# Mutating a nanobody against a bacterial antibiotic biosynthesis monooxygenase

Our target was a bacterial antibiotic biosynthesis monooxygenase: MPVVVTAIFHPVEGKKDQLIEALQETMPAVHEEEGCLLYAIHDAQDGTVTMIEKWSSAEALDAHSKGSAVEALGKAVGPFISQPTTVTTMTPIAAGHAERGLL

Our starting nanobody, numbered sequentially along its chain, was: EVQLVESGGGLVQPGRSLTLSCAASGFISGIDMSGWYRQAPGKQRELVAAILDDVTVYADSVKGRFTISRDNAKNSIYLQMNSLRPEDTALYYCARFLFEGGFLTEIVWGQGTQVTVSS

Structure prediction before any mutation:
Amino acid sequence: MPVVVTAIFHPVEGKKDQLIEALQETMPAVHEEEGCLLYAIHDAQDGTVTMIEKWSSAEALDAHSKGSAVEALGKAVGPFISQPTTVTTMTPIAAGHAERGLL
Amino acid sequence: EVQLVESGGGLVQPGRSLTLSCAASGFISGIDMSGWYRQAPGKQRELVAAILDDVTVYADSVKGRFTISRDNAKNSIYLQMNSLRPEDTALYYCARFLFEGGFLTEIVWGQGTQVTVSS
């Protein structure tokens, strides 16, 4: 059963570009992980940076959370974040057309 | 359990220097990141400096004047504050950053040490 995650990063004032660059540099390793269906950076209008993720299963997400790719990501972004990252794990709810109503 | 104790604050004249110290106790595994924050009356707490391994980050307002450093043998971090200005007046907090699954999940704070810069 697919799992969707949002992770909201709070940049240090004046360091948002460096945060985005660090995320971009660490993305390829995450995309190679088993069960990664989406891992995408978004520049939010409120000044935060949101990662939107989709994993093929809860097991795939759990393996990601313990893997070397996410540890490398944490070390790369850590100097540029100012508050705990807001992480929400969600189950998709289908509606309407699959291509528009299911992430 | 991680505990942090700050010291080194005080009243100083503009242009002078202070060194803040933070002694940590307790175990931290994984990503080891520490820093200094400050909060002036009526303002939000803001990052001053952070250190992760050899990487340091500074707020623009203190860049070139403040230096963060770490002594792993003493499990301590320091903030050398040079060329102090009245706007540096604040309560300074030592912070230890706790990560799980690559995400910052918690910031552990000390009790704070007051720095006052005035004539």

Every structure and every change in binding that follows was computed, not measured.

## Trial 1: p.Leu104Thr and p.Thr105Ile

Placed in the starting design, p.Leu104Thr and p.Thr105Ile shifted predicted binding sharply for the worse. In the binder's CDR3, Leu104 had rested against target Ile81, Gln83 and Pro84, its backbone hydrogen-bonded to that of Thr85. The variant could not be placed reliably on the target. A short, polar threonine may have been a poor substitute for leucine, but either mutation could have been responsible. The start remained our working design.

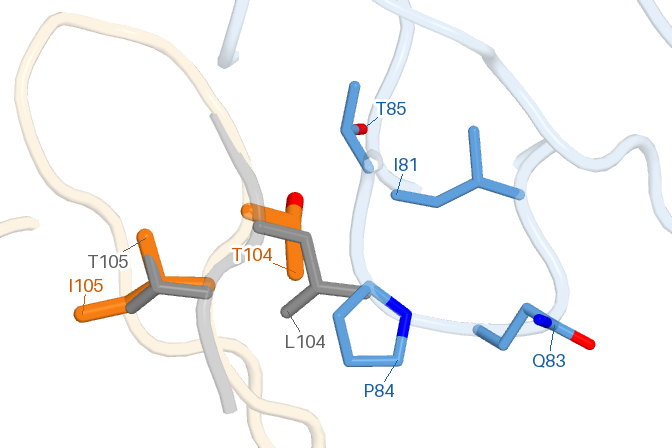
Mutations p.Leu104Thr and p.Thr105Ile, with old side chains gray, new ones orange, and target Ile81, Gln83, Pro84 and Thr85 blue. Throughout, dashed lines are the polar contacts of just the one model drawn; the description keeps to bonds found in a majority of the models.

## Trial 2: p.Ile31Glu

The binder was changed by p.Ile31Glu, and a large predicted impairment followed. Ile31, in CDR1, had lain against a target helix at Gly74 and Lys75. You might expect glutamate to pair with that lysine, yet no convincing complex emerged. Lost nonpolar contact, or repulsion from the target's nearby Glu71, could explain that.

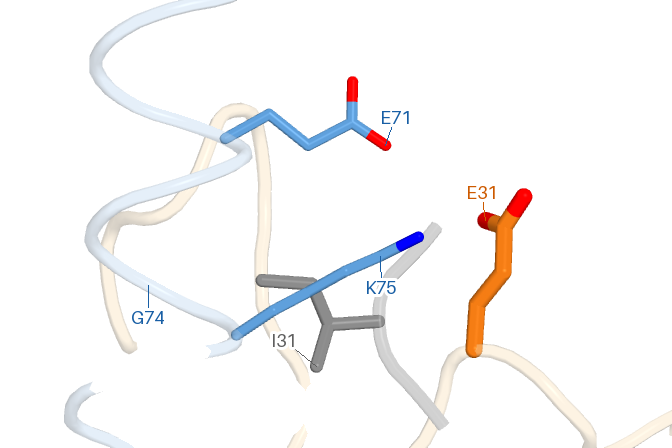
The p.Ile31Glu variant laid onto the earlier pose, with target Glu71, Gly74 and Lys75.

## Trial 3: p.Tyr58Pro, p.Phe99Asn and p.Gly101Asn

Carrying p.Tyr58Pro, p.Phe99Asn and p.Gly101Asn, the nanobody was predicted to bind far more weakly. In CDR3, Phe99 had covered target Gly78, and Gly101 had grazed Ser65 and Val70. Tyr58, in CDR2, had just reached target Lys15. The variant's placement was uncertain. Losing the ring at 99 or straining the backbone with proline were both plausible causes.

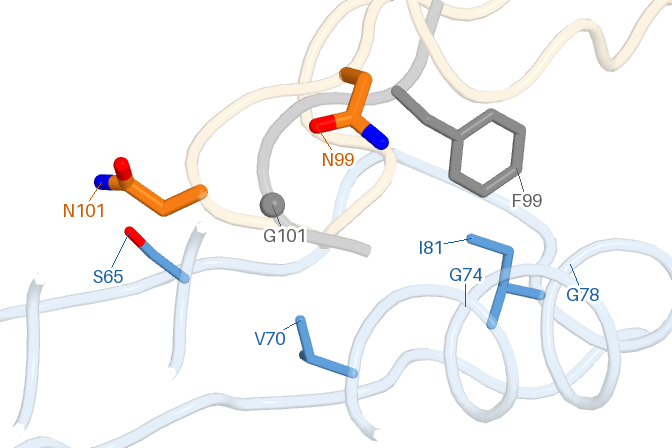
Mutations p.Gly101Asn and p.Phe99Asn, with target Ser65, Val70, Gly74, Gly78 and Ile81.

## Trial 4: p.Phe103Val and p.Leu104Asn

In the working design, p.Phe103Val and p.Leu104Asn shifted computed binding unfavorably. Phe103, in CDR3, had sat against the target's strands at Ala7, Phe9, Thr85 and Val87, whereas valine only skimmed Thr85 and Val87. Asn104 kept target Ile81 and the backbone bond to Thr85, but lost Gln83 and Pro84. Binder Phe99 also slid from target Gly78 to Gly74. The backbone bond apparently could not make up for the reduced packing.

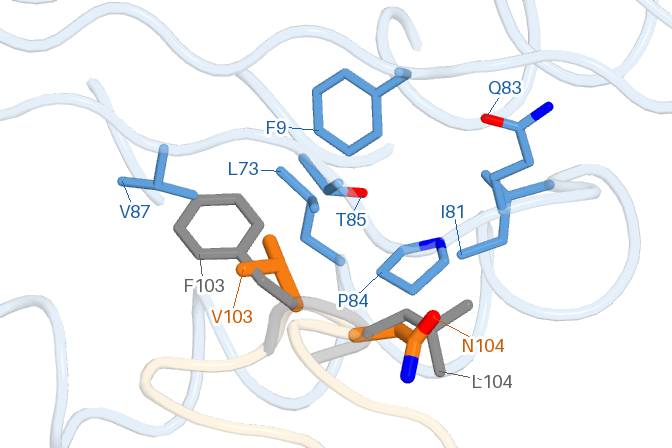
Mutations p.Leu104Asn and p.Phe103Val, with target Phe9, Ile81, Gln83, Pro84, Thr85 and Val87.

## Trial 5: p.Ile28Thr, p.Val57Thr and p.Phe97Leu

The binder received p.Ile28Thr, p.Val57Thr and p.Phe97Leu, with essentially no net effect on predicted binding. Position 28 in CDR1 made no lasting contact, and position 97 in CDR3 brushed target Ile81 either way. In CDR2, Thr57 kept target Pro79 but lost Phe80. Binder Leu47 and Ala59 picked up target Ser82 and Glu13, respectively, and binder Tyr58 gained a backbone hydrogen bond to Lys15. Gains and losses may have cancelled, and none of these mutations was kept.

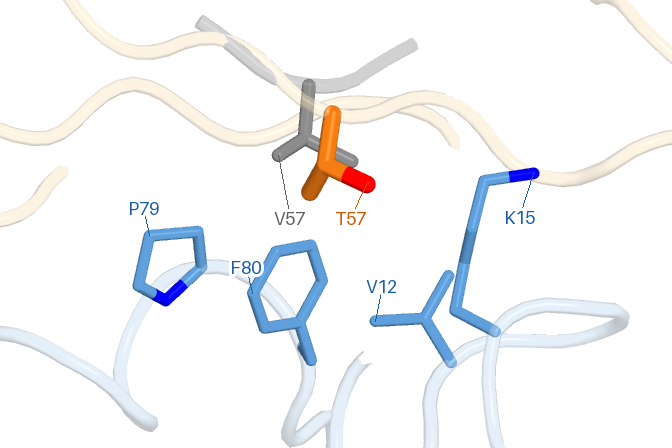
Mutation p.Val57Thr, with target Val12, Lys15, Pro79 and Phe80.

## Trial 6: p.Ile31Met, p.Tyr58Ser and p.Phe99Gly

With p.Ile31Met, p.Tyr58Ser and p.Phe99Gly, the nanobody was expected to be a much weaker binder. Binder Ile31 and Phe99 had together covered the target helix at Gly74, Lys75 and Gly78, while Tyr58 had been peripheral. No dependable pose remained. Glycine removed the side chain at 99 entirely, so the helix plausibly lost cover, though we cannot single out one mutation.

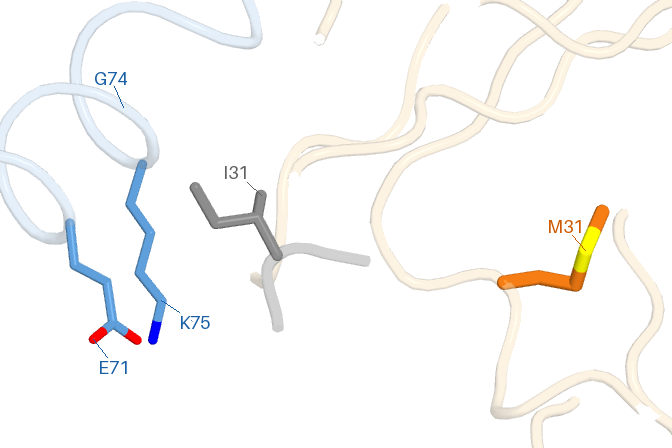
Mutation p.Ile31Met, its variant laid onto the earlier pose, with target Glu71, Gly74 and Lys75.

## Trial 7: p.Ile31Tyr

Introduced alone, p.Ile31Tyr moved predicted binding steeply downward. The binder no longer settled into a clear position. Tyrosine may have been too bulky for the place isoleucine had occupied against target Gly74 and Lys75. Together with the glutamate and methionine variants, this suggested a preference for a compact, branched, nonpolar side chain.

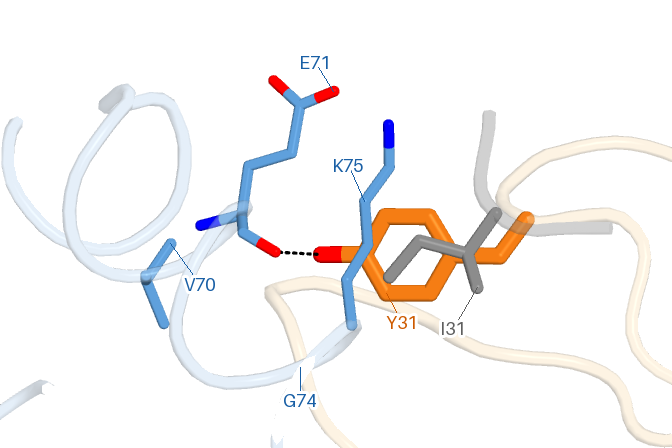
Mutation p.Ile31Tyr, with target Val70, Glu71, Gly74 and Lys75.

## Trial 8: p.Gly101Ser

The binder was changed by p.Gly101Ser, and modelled binding stayed about the same. Where glycine had hardly met target Ser65 and Val70, serine leaned on Ser65 and hydrogen-bonded to its backbone. Why no benefit? Perhaps the new bond merely replaced one to water. The working design kept its glycine.

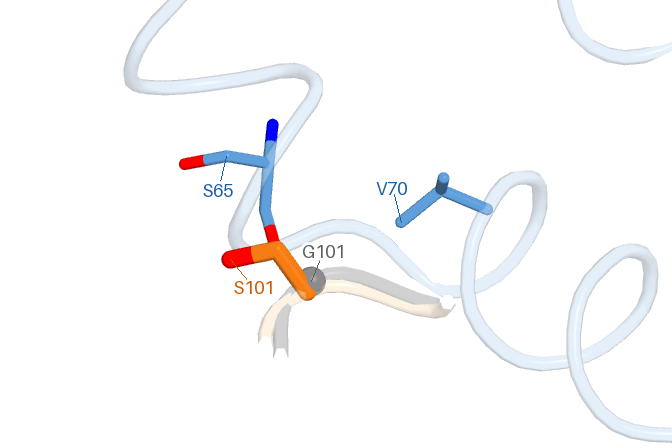
Mutation p.Gly101Ser, with target Ser65 and Val70.

## Trial 9: p.Ser34Met and p.Leu104Phe

Carrying p.Ser34Met and p.Leu104Phe, the nanobody was predicted to bind more strongly, and it became the working design. Phe104 kept target Ile81 and the backbone bond to Thr85, but traded Gln83 and Pro84 for Gly74 and Gly78. Glycines leave a helix's backbone exposed, offering a surface on which a flat ring can lie.

Binder Ile31 gained target Glu71, and binder Val57 lost Phe80. The binder's Met33 moved from target Pro79 to Ile81, and its Phe99 from Gly78 to Gly74. Position 34, in CDR1, made no stable contact before or after. The ring was therefore the likelier cause, although Met34 could have helped indirectly.

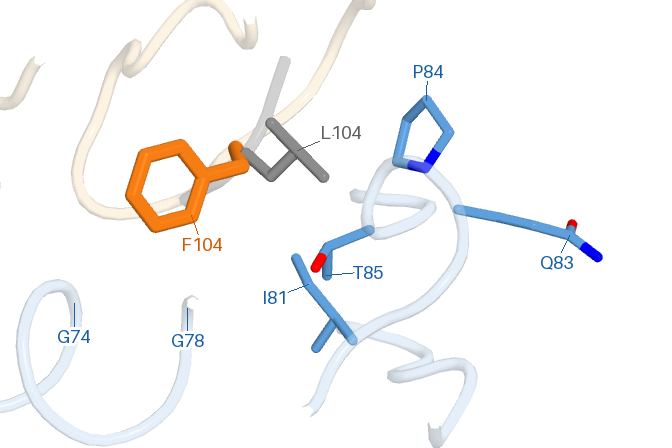
Mutation p.Leu104Phe, with target Gly74, Gly78, Ile81, Gln83, Pro84 and Thr85.

## Trial 10: p.Phe99Met and p.Gly102Val

Added to this working design, p.Phe99Met and p.Gly102Val shifted computed binding very unfavorably. Binder Phe99 had lain on target Gly74, and Gly102 had lightly touched Ser65 and Val70. The variant gave no trustworthy pose. CDR3 may have needed the flat ring, the backbone freedom of glycine, or both.

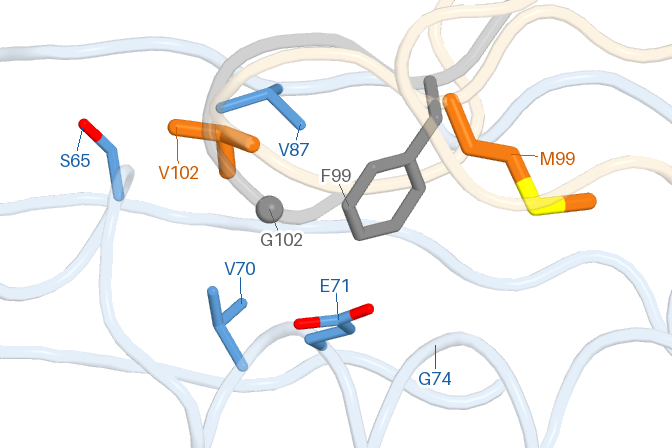
Mutations p.Gly102Val and p.Phe99Met, with target Ser65, Val70, Glu71, Gly74 and Val87.

## Trial 11: p.Val57Thr

The binder took p.Val57Thr on its own, and predicted binding was enhanced. Threonine preserved valine's contacts with target Lys15 and Pro79 and added a hydrogen bond to the Pro79 backbone. The two side chains are nearly the same shape, so the hydroxyl probably made the difference. That bond had been absent in trial 5, where the surrounding sequence differed. Thr57 was carried forward.

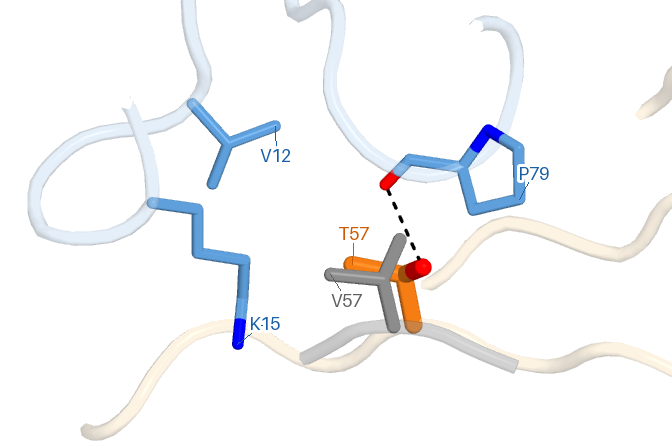
Mutation p.Val57Thr, with target Val12, Lys15 and Pro79.

## Trial 12: p.Val55Ile, p.Phe103Tyr and p.Phe104Leu

With p.Val55Ile, p.Phe103Tyr and p.Phe104Leu, the nanobody was modelled as a weaker binder than the working design. In CDR2, Ile55 met target Pro79 as valine had. Tyr103 kept phenylalanine's contacts and added hydrogen bonds to target Tyr39 and Glu53. Leu104, however, left the helix glycines for Gln83 and Pro84, and binder Ile31, Met33 and Phe99 lost target Glu71, Ile81 and Gly74, respectively. The reversal at 104 may have outweighed anything tyrosine offered.

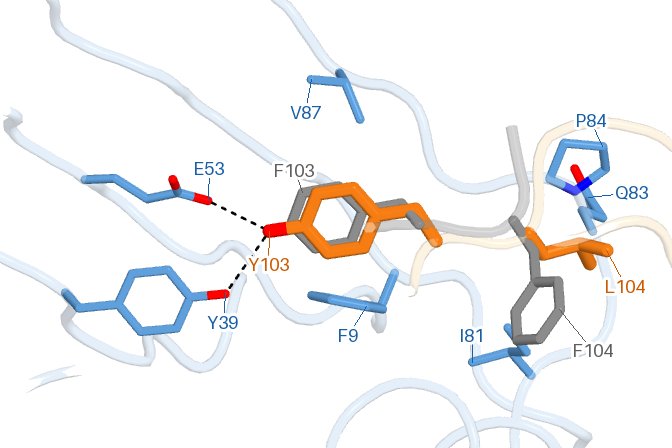
Mutations p.Phe103Tyr and p.Phe104Leu, with target Phe9, Tyr39, Glu53, Ile81, Gln83, Pro84 and Val87.

## Trial 13: p.Met33Glu

Placed in the working design, p.Met33Glu greatly reduced predicted binding. Met33, in CDR1, had nestled against target Gly78 and Ile81, and with glutamate the binder's position became uncertain. Burying a charge without a partner is costly, which probably made this nonpolar patch a poor home for it.

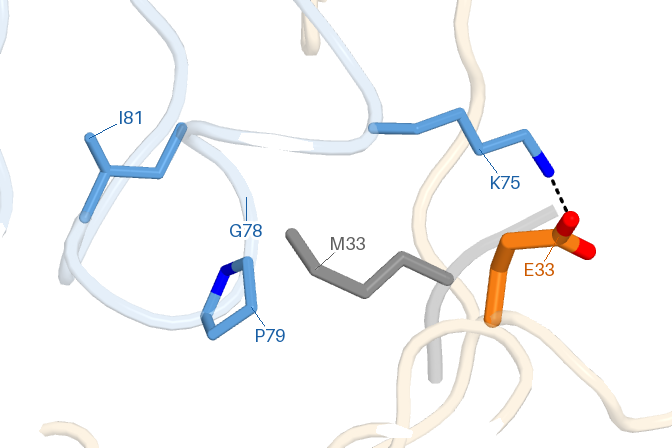
Mutation p.Met33Glu, with target Lys75, Gly78, Pro79 and Ile81.

## Trial 14: p.Met33Gln, p.Leu52Tyr and p.Glu106Tyr

The binder was changed by p.Met33Gln, p.Leu52Tyr and p.Glu106Tyr, and the computed result was severe impairment. Besides Met33's contacts, Leu52 in CDR2 had pressed against target Lys75 and Pro79, while Glu106 in CDR3 had only grazed Pro84. With no reliable complex to inspect, we can only suspect polarity at 33 or crowding at 52.

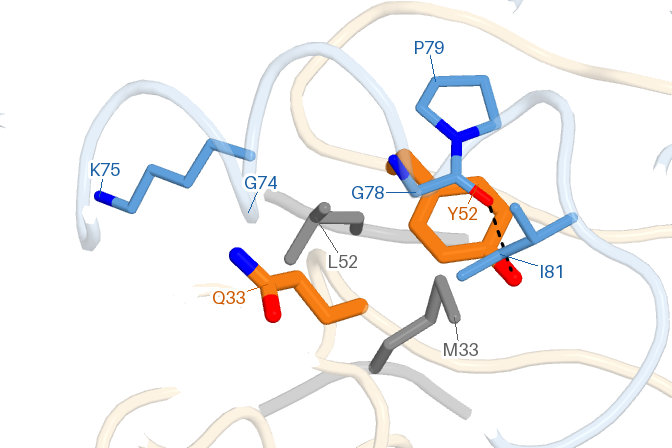
Mutations p.Leu52Tyr and p.Met33Gln, with target Gly74, Lys75, Gly78, Pro79 and Ile81.

## Trial 15: p.Phe97Leu, p.Phe103Tyr and p.Glu106Gly

Carrying p.Phe97Leu, p.Phe103Tyr and p.Glu106Gly, the nanobody was predicted to be a stronger binder, and all three entered the working design. Tyr103 retained target Ala7, Phe9, Thr85 and Val87, reached Leu73, and again hydrogen-bonded to Tyr39 and Glu53, this time with binder Phe104 in place. Tyrosine seemed to suit a nonpolar pocket with polar partners within reach. Binder positions 97 and 106 remained marginal contacts, but their mutations may have contributed too.

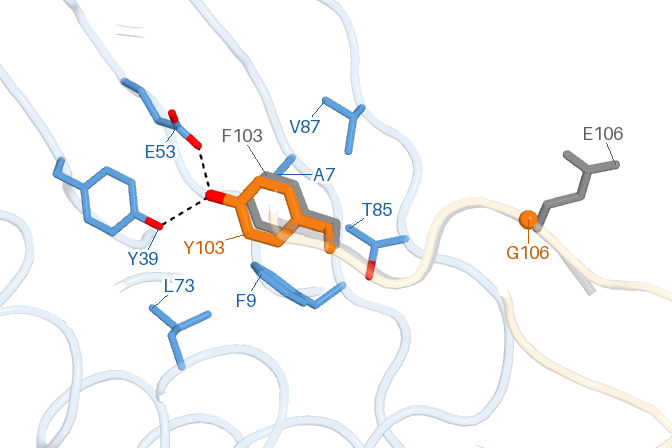
Mutations p.Phe103Tyr and p.Glu106Gly, with target Ala7, Phe9, Tyr39, Glu53, Leu73, Thr85 and Val87.

## Trial 16: p.Thr105Leu

In that working design, p.Thr105Leu shifted predicted binding heavily for the worse. Both side chains met target Val87. Binder Thr57 lost target Val12 and Lys15, and binder Phe99 exchanged Glu71 for Gly78, while binder Ile31 and Phe104 gained Gly74 and Gln83, respectively. These rearrangements did not clearly explain so large a drop. Recall, though, that trial 1 had also put a larger, nonpolar residue here.

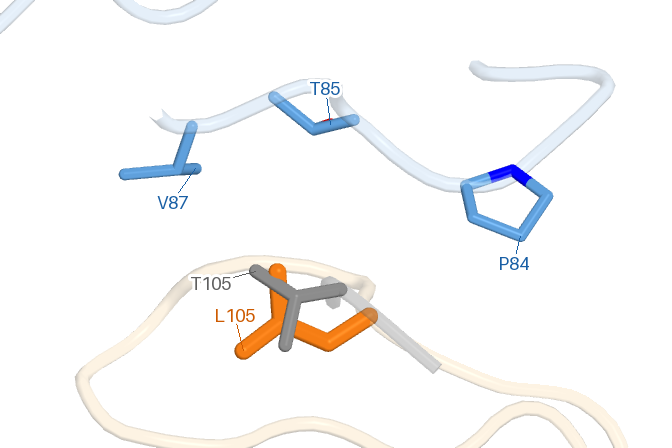
Mutation p.Thr105Leu, with target Pro84, Thr85 and Val87.

## Trial 17: p.Gly106Lys

The binder received p.Gly106Lys, and little net effect on binding was predicted. Lysine, like glycine, scarcely reached target Pro84, though binder Phe104 gained contact with Gly74. Position 106 apparently lay far enough out to tolerate either residue. The mutation was not kept.

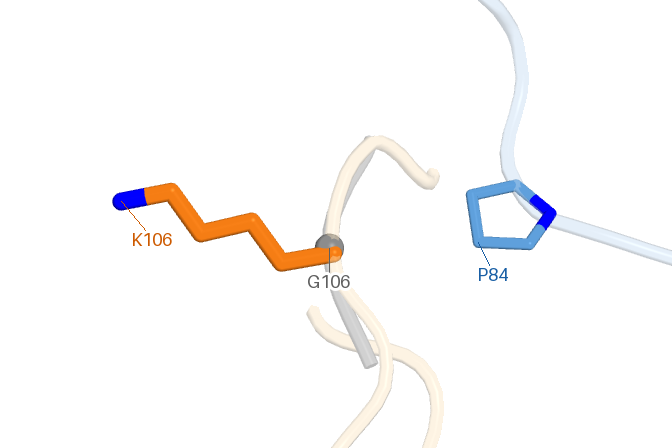
Mutation p.Gly106Lys, with target Pro84.

## The design with p.Ser34Met, p.Val57Thr, p.Phe97Leu, p.Phe103Tyr, p.Leu104Phe and p.Glu106Gly

The best design overall came from trial 15. Its interface was modelled with confidence, and it was predicted to bind far better than the start.

Its sequence was: EVQLVESGGGLVQPGRSLTLSCAASGFISGIDMMGWYRQAPGKQRELVAAILDDVTTYADSVKGRFTISRDNAKNSIYLQMNSLRPEDTALYYCARLLFEGGYFTGIVWGQGTQVTVSS

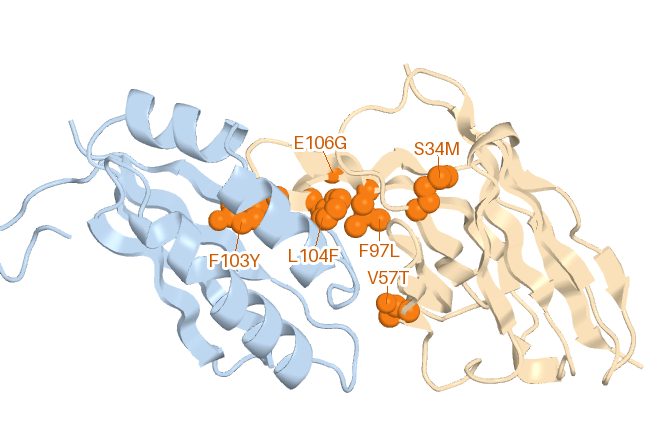
The whole final complex, with the target pale blue, the binder pale orange, and side chains that differ from the start as orange spheres.

So what did this target want? In the binder's CDR3, the predictions favored aromatic rings: Phe99 against target Glu71 and Gly74, Tyr103 on the strands with its hydroxyl reaching Tyr39 and Glu53, and Phe104 over Gly78 and Ile81 with its backbone bonded to Thr85. Each was changed only alongside other positions, so those preferences remained inferences.

Along the target's helix and the loop after it, the predictions favored nonpolar binder residues: Ile31, Met33, Leu52 and Val55. Among polar contacts, Thr57, bonded to the target's Pro79 backbone, was the only improvement isolated by a single mutation. Binder Tyr37 also bonded to the backbone of target Ser82, and binder Asp53 formed a salt bridge with Lys75, but neither was varied.

The clearest things to avoid were glutamate at binder position 31 or 33, tyrosine at 31, and leucine in place of Thr105. More tentatively, the predictions favored keeping Gly102 and keeping small or polar replacements away from the rings at 99, 103 and 104.